Scientist: A tyrosine on one helix of the target sits in the thick of this binding site. The target is a host attachment protein from a Bdellovibrionales bacterium: MLEKLTWVVVADESQAKVFSYLHLHKGLDFKTCLAFPEGQDKIHEFTTERPTRKNYTQTHKHTSAGEVDVEHQLSQQFAKEVAEYLDQARTAKKFEELVIIAPPKFLGDLRAKLSTGTAKVVKATINKELTHAPTEEVMKQVEAL

The starting design is an 89-residue minibinder: QFLREEDAAKEFLRELRKINPNFDTKEVDDELSIFMRAVKKTGTGRRRGAIIGFESDGDKYLIALLIEYNPETKEFLLTLLSIRKVKEQ

In silico complex, binder last:
Amino acid sequence: MLEKLTWVVVADESQAKVFSYLHLHKGLDFKTCLAFPEGQDKIHEFTTERPTRKNYTQTHKHTSAGEVDVEHQLSQQFAKEVAEYLDQARTAKKFEELVIIAPPKFLGDLRAKLSTGTAKVVKATINKELTHAPTEEVMKQVEAL
Amino acid sequence: QFLREEDAAKEFLRELRKINPNFDTKEVDDELSIFMRAVKKTGTGRRRGAIIGFESDGDKYLIALLIEYNPETKEFLLTLLSIRKVKEQ
């Protein structure tokens, strides 16, 4: 039977984790994580013992129009960078099918930025924020497709 | 420090091999090529964090790095932040 090399991208507006998956082997193999502007904190957290606390202490009742515009622009830029990375990887024949797991807003932003060729190989999408979930949870979601 | 794409990759791989001369760096080289082409095509000069996984001698490693691109000179600065071996989960 044909077995297609599948990449699974688990992303939100601040990071994208990329795994390879072969169905018959029942496992995710970490390939890459991309991070953007707050990504130095995410990269540091990934490789070290100190979690960053700044990301969630900005809870307030109101977000100014300027803050919303900046966050949207950064999310759009990150989505474009993730989409371009995927296009370069596809062109280099690193995957044949793609699964994208992302919260609804970022998933929409990312899909809008995908090249035609990359969009055609998106096998499935999952509207969930799983960037902080253990790999086993990601694998369960992928295998339930 | 800032170097053209091919030279930036070569310098980064040389730094990895200083840490362990036996590292098989082909996966890292491939991934860096994909990253740098993507960064160049988006054209932004923003700094980016990345993690690259690679396998060498049956062990899995994770590299954290910083990628900086100057769109005016079309040069890159790749900074190794850390490397660690991973136990499989």
């Amino acid at each position: 039977m044909l077995e297609k090399l599948t990449w699974v991208v688990v992303a939100d507006e601040s990071q994208a984790k990329v795994f390879s998956y072969l169905h018959l082997h029942k496992g995710l193999d970490f390939k890459t994580c991309l991070a953007f502007p707050e990504g130095q904190d995410k990269i540091h957290e990934f490789t070290t013992e100190r979690p960053t606390r700044k990301n969630y202490t900005q809870t307030h009742k109101h977000t100014s129009a300027g803050e919303v515009d900046v966050e949207h622009q950064l999310s759009q830029q990150f989505a474009k960078e993730v989409a371009e990375y995927l296009d370069q990887a596809r062109t280099a024949k690193k995957f044949e099918e793609l699964v994208i797991i992302a919260p609804p807003k970022f998933l929409g932003d990312l899909r809008a930025k995908l090249s035609t060729g990359t969009a055609k190989v998106v096998k499935a999408t999952i509207n969930k924020e799983l960037t902080h979930a253990p790999t086993e949870e990601v694998m369960k979601q992928v295998e339930a497709l | 420090q800032f170097l053209r794409e091919e030279d930036a990759a070569k310098e980064f791989l040389r730094e990895l091999r200083k840490i362990n001369p036996n590292f098989d760096t082909k996966e890292v080289d491939d991934e860096l090529s994909i990253f740098m082409r993507a960064v160049k095509k988006t054209g932004t000069g923003r700094r980016r964090g990345a993690i690259i996984g690679f396998e060498s001698d049956g062990d899995k490693y994770l590299i954290a790095l910083l990628i900086e691109y100057n769109p005016e000179t079309k040069e890159f600065l790749l900074t190794l932040l850390s490397i660690r071996k991973v136990k499989e989960q």

How do they meet?

Colleague: The complexes are models, so every structure and binding outcome is computed rather than measured. The binder's second helix lies against that tyrosine, Y85, while its first strand pairs with the target backbone at K31, C33 and A35. Each candidate is compared with the parent sequence, the best design so far.

Scientist: Would the binder mutations E27->D, R37->H and G53->Y make binding weaker or stronger?

Colleague: Far weaker, by prediction. In the parent, binder E27 forms a salt bridge with target K31, G53 pairs with that lysine's backbone, and R37 rests on target Q88. The candidate has no reliable placement. Tyrosine may crowd the paired strands, but its effect isn't isolated.

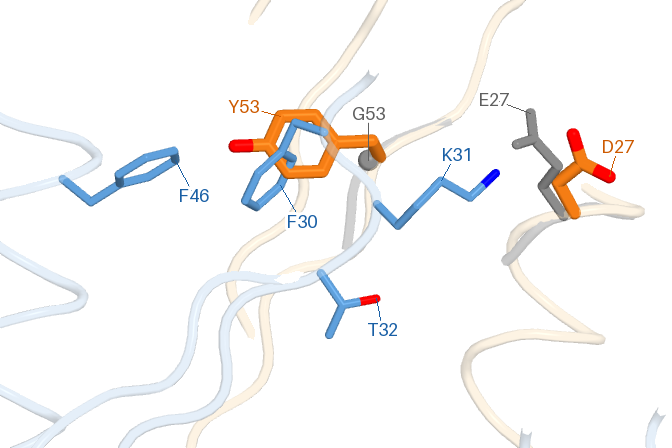
G53->Y and E27->D are overlaid on the parent pose, with old side chains gray, new ones orange, and target residues including F30 and K31 blue. Each close-up shows one of several predicted models, with close polar atoms joined by dashes; the description keeps to bonds found in a majority of the models.

Scientist: Would A38->K, K41->E and T44->I be a step backward?

Colleague: Yes, predicted binding worsens sharply. Binder A38 and K41 originally meet target E84, with A38 also against Y85, while the binder's loop residue T44 is peripheral. No convincing complex remains. Lysine may be too long for position 38, and glutamate may repel target E84.

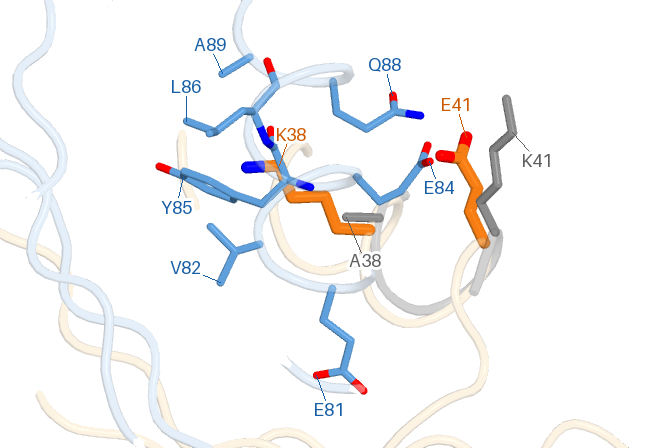
A38->K and K41->E are overlaid near target E81, E84 and Y85.

Scientist: Do F35->I, G49->A and A50->V hurt binding?

Colleague: No, they are predicted to help, and this becomes the parent sequence. Binder I35 keeps target L34 and Y85 but gives up T32. On the binder's strand, A49 retains its backbone bond and adds packing against target I43, while V50 gains target L34. A snugger hydrophobic fit may explain their joint benefit.

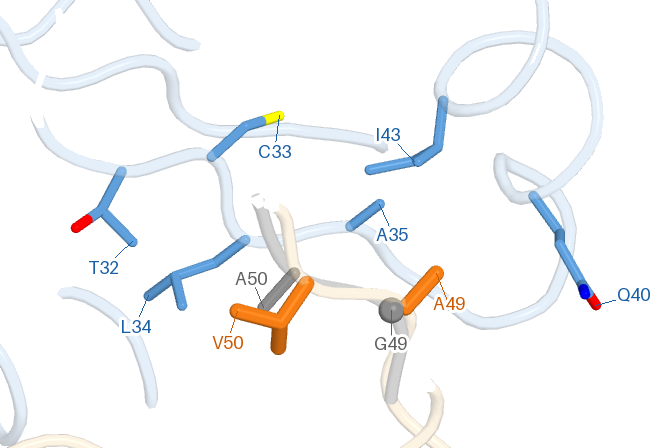
G49->A and A50->V appear beside target L34, A35 and I43.

Scientist: Would a candidate with R37->K, A49->I and R84->L bind more weakly or more strongly?

Colleague: Much more weakly, the prediction says. Binder R37 had met target Q88, and R84, on the third strand, had hydrogen-bonded to the backbone of target F46 and T47. Leucine's side chain cannot do that, and isoleucine may overfill the space beside target I43, though the new arrangement is uncertain.

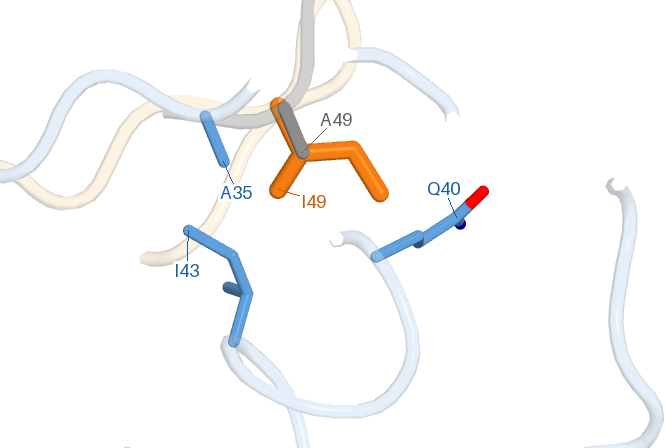
A49->I is overlaid near target A35, Q40 and I43.

Scientist: Would I35->V, A38->E and R47->D set the binder back?

Colleague: Yes, expected binding falls steeply, with no dependable docking. Binder R47 only grazed the target from a loop, whereas I35 and A38 both met target Y85. Valine may pack less fully, and glutamate would bring negative charge beside target E84.

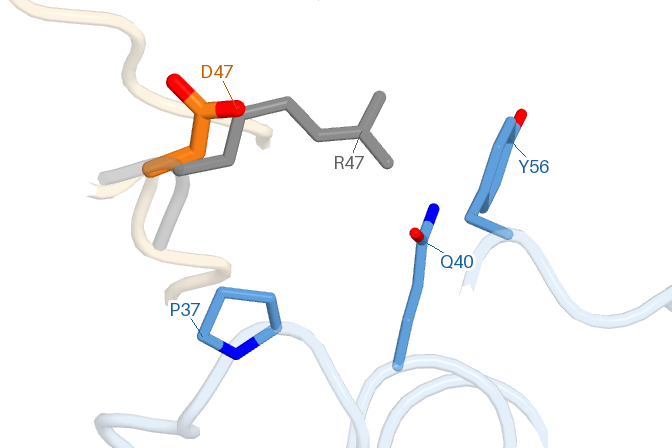
R47->D is overlaid near target P37, Q40 and Y56.

Scientist: Do R48->H and I51->E harm binding?

Colleague: No, predicted binding is essentially unchanged, so the parent stays. Binder position 48 trades a salt bridge with target E81 for packing on F36. Binder E51 loses target I43 and T47 but keeps F30, F46 and the backbone bond to C33. Preserved strand pairing may explain the tolerance.

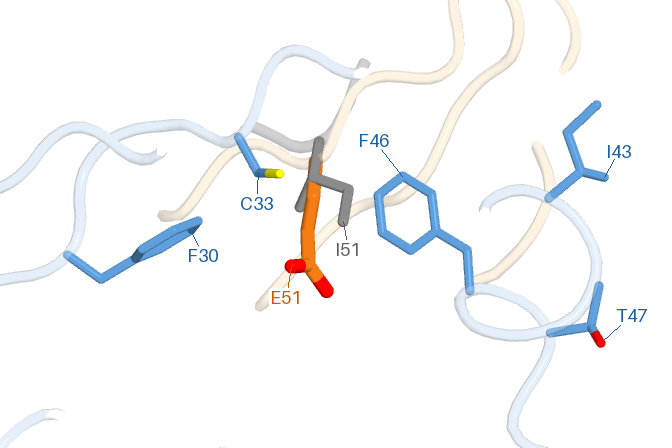
I51->E appears among target F30, C33, I43 and F46.

Scientist: With E31->D, A38->D and L62->R, is binding weaker or stronger?

Colleague: Far weaker in the model, which cannot place the binder reliably. Binder E31 had hydrogen-bonded to target T32 and Y85, and aspartate may fall short. The other mutations put an acid beside target E84 and a charge where the binder's second strand covered target F30 and F46.

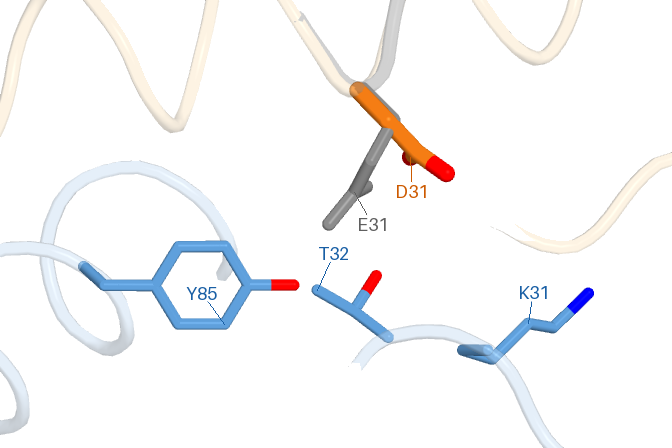
E31->D is overlaid near target K31, T32 and Y85.

Scientist: Would T44->G and R48->E be a step backward?

Colleague: Yes, a large one for predicted binding. Both binder residues had engaged target E81, T44 by a hydrogen bond and R48 by a salt bridge. No clear pose emerges, perhaps because the pair removes a hydroxyl and turns attraction into repulsion.

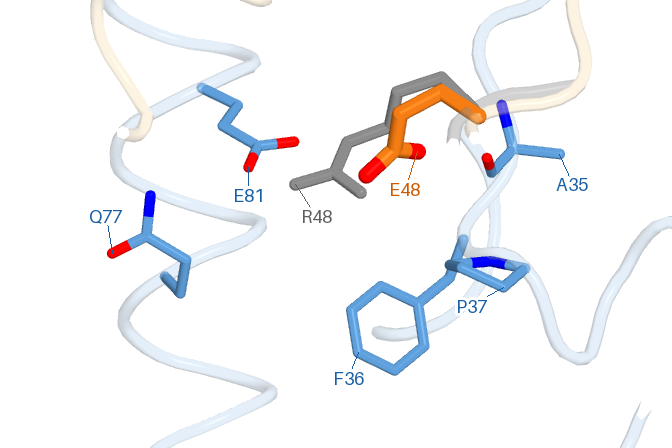
R48->E is overlaid near target F36, Q77 and E81.

Scientist: Do I35->L and T44->V hurt?

Colleague: No, computed binding is about level, and neither is kept. Binder L35 holds target Y85 but loses L34. Binder V44 still meets target Q77 but cannot hydrogen-bond to E81 as threonine did, so that bond looks dispensable here.

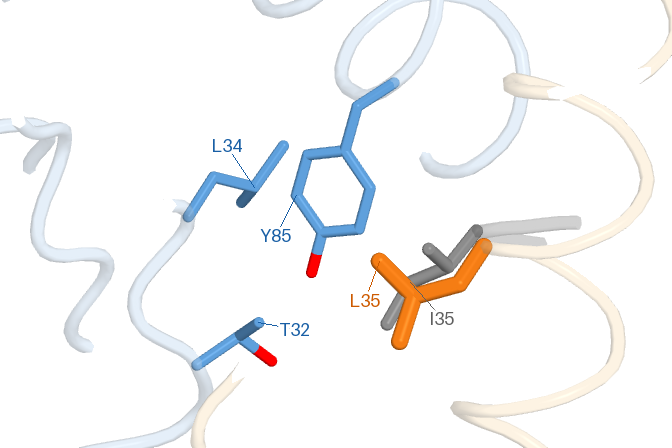
I35->L appears beside target T32, L34 and Y85.

Scientist: Would A38->S with R46->E bind more weakly than the parent sequence, or more strongly?

Colleague: Probably neither; the predictions are roughly equal, and the parent stands. Binder S38 preserves alanine's packing and adds hydrogen bonds to the backbone of target E81 and Y85, suggesting a small polar residue fits. Binder position 46 only skims the target either way.

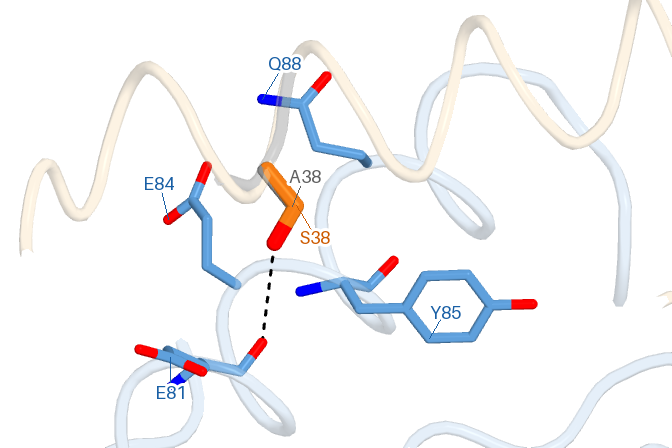
A38->S appears beside target E81, E84 and Y85.

Scientist: Would E31->R, R46->E and R47->Q be a setback?

Colleague: Yes, modelled binding worsens greatly, leaving no trustworthy complex. Both binder loop arginines made only glancing contact, and R46->E was just tolerated. Suspicion therefore falls on losing binder E31's hydrogen bonds to target T32 and Y85, without proof.

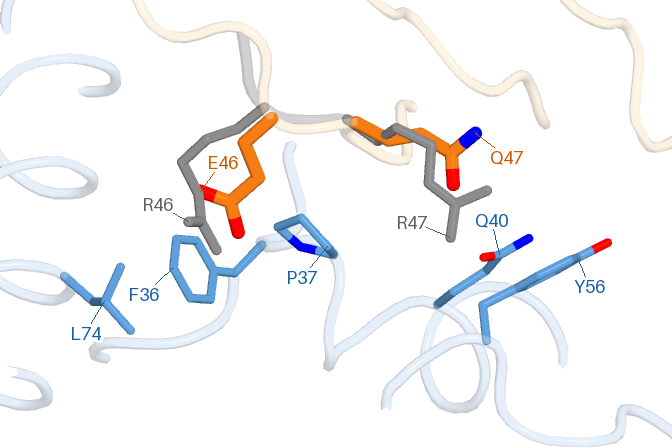
R46->E and R47->Q are overlaid near target F36, P37 and Q40.

Scientist: Do E31->I and G53->H damage binding?

Colleague: Yes, severely, according to the prediction. Isoleucine cannot reproduce binder E31's side-chain hydrogen bonds, and histidine adds bulk where glycine paired with target K31. With the binder's position unresolved, either could be responsible.

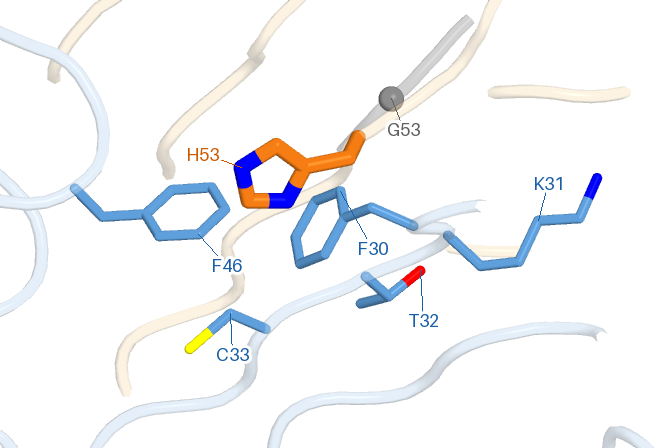
G53->H is overlaid near target F30, K31 and T32.

Scientist: Would R37->N and V39->F make binding weaker or stronger?

Colleague: Stronger is the prediction, and both enter the parent sequence. On the binder's helix, N37 meets target Q88 as arginine did, and F39 brushes target E81 where valine had no lasting contact. Binder R48 gains target F36, but other contacts disappear, including binder K41's salt bridge to target E84. The contacts don't readily explain the gain.

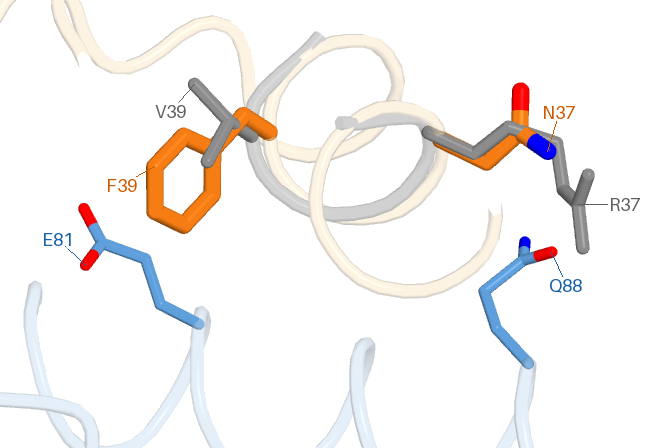
R37->N and V39->F appear with target E81 and Q88.

Scientist: Would D30->E and K41->R be a step backward?

Colleague: No, in predicted binding it's more like standing still, so neither carries forward. Both conserve charge on the helix. Binder E30 keeps the salt bridge to target K94, and R41 adds one to target E84 without evident benefit.

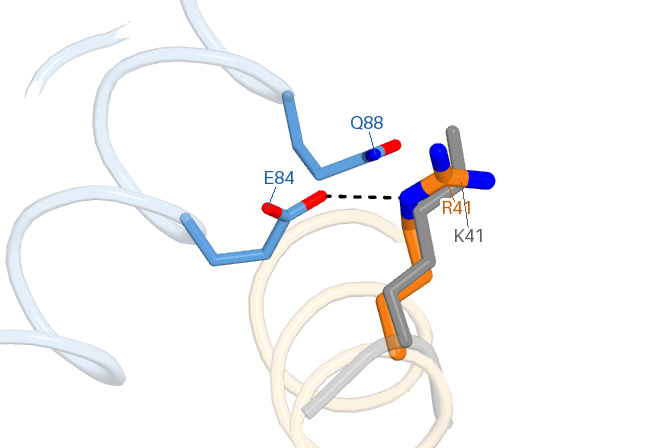
K41->R appears beside target E84 and Q88.

Scientist: Do A38->V and V50->M hurt binding?

Colleague: No, expected binding holds steady, and the parent remains. Binder V38 adds target E81 to alanine's contacts, while position 50 switches from target L34 to T32. Binder E31 loses packing against target T32 and Y85, so gains and losses may cancel.

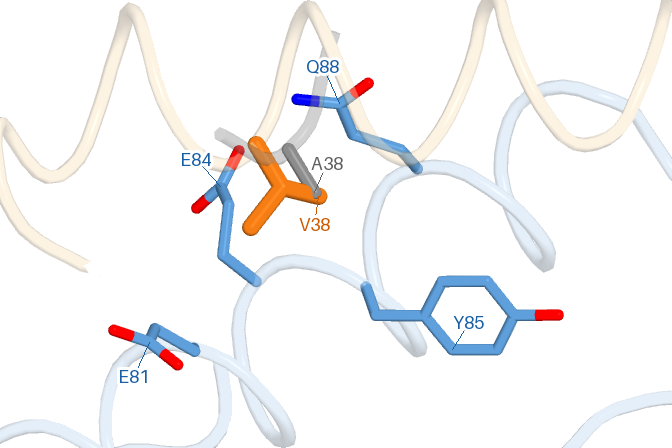
A38->V appears among target E81, E84 and Y85.

Scientist: Would T42->V and E88->P weaken binding or strengthen it?

Colleague: Probably neither; the candidate is predicted to match the parent and isn't adopted. Binder V42 lies against target K80, E81 and E84 like the similarly shaped threonine, suggesting the hydroxyl is unnecessary. Binder position 88, near the chain's end, makes no consistent contact in either form.

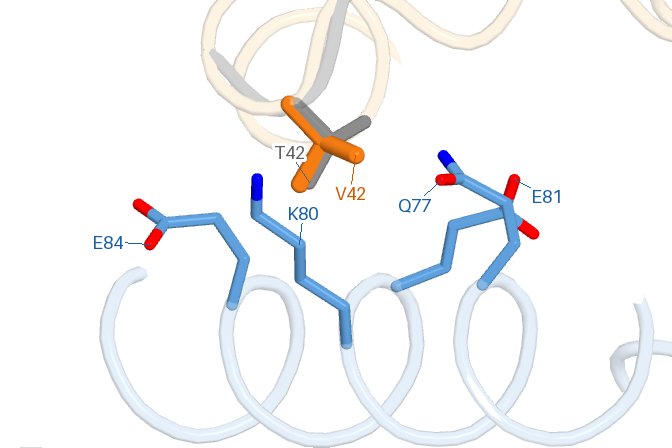
T42->V appears beside target K80, E81 and E84.

Scientist: Would F39->A, R46->S and R47->K lose ground?

Colleague: No, computed binding is much the same, and the parent is retained. Binder A39 loses the light touch on target E81, S46 trades packing on target Q77 for a brush with E81, and K47 settles against target P37. The ring at binder position 39 seems inessential in this combination.

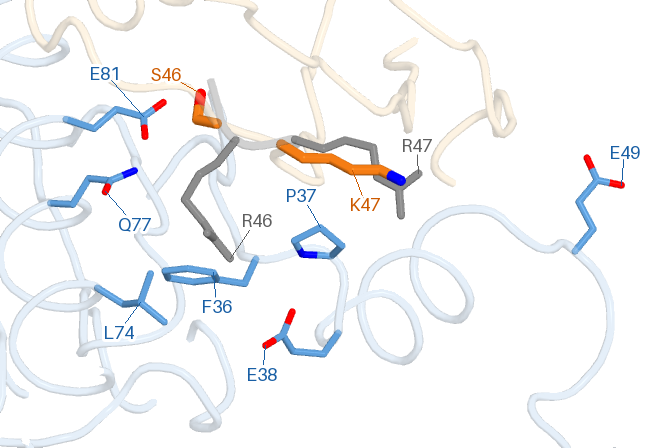
R46->S and R47->K appear near target P37, Q77 and E81.

Scientist: Which design is best overall?

Colleague: The one carrying F35->I, R37->N, V39->F, G49->A and A50->V. It has a confidently modelled interface and is predicted to bind far better than the start: QFLREEDAAKEFLRELRKINPNFDTKEVDDELSIIMNAFKKTGTGRRRAVIIGFESDGDKYLIALLIEYNPETKEFLLTLLSIRKVKEQ

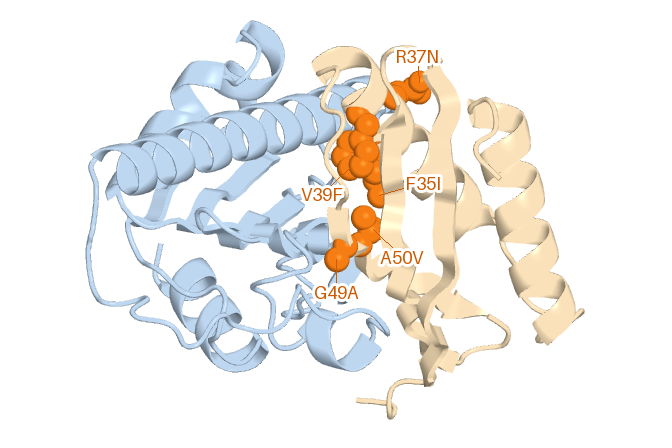
The final complex shows the target in pale blue and the binder in pale orange, with side chains changed from the start as orange spheres.

Scientist: So what does this target want from a binder?

Colleague: The predictions favor a helix covering target Y85, with glutamate at binder position 31 for hydrogen bonding, aliphatic residues at 34 and 35, and a small, uncharged residue at 38. They also favor a strand paired with target K31, C33 and A35, carrying alanine at binder position 49, a hydrophobic residue at 50 and glycine at 53. Arginine at binder position 48 complements target E81, though histidine is tolerated.

On the binder, they argue against replacing E31, charge at 38, an acid at 48 and bulk at 49 or 53. Each warning is an inference, because those mutations always came with others.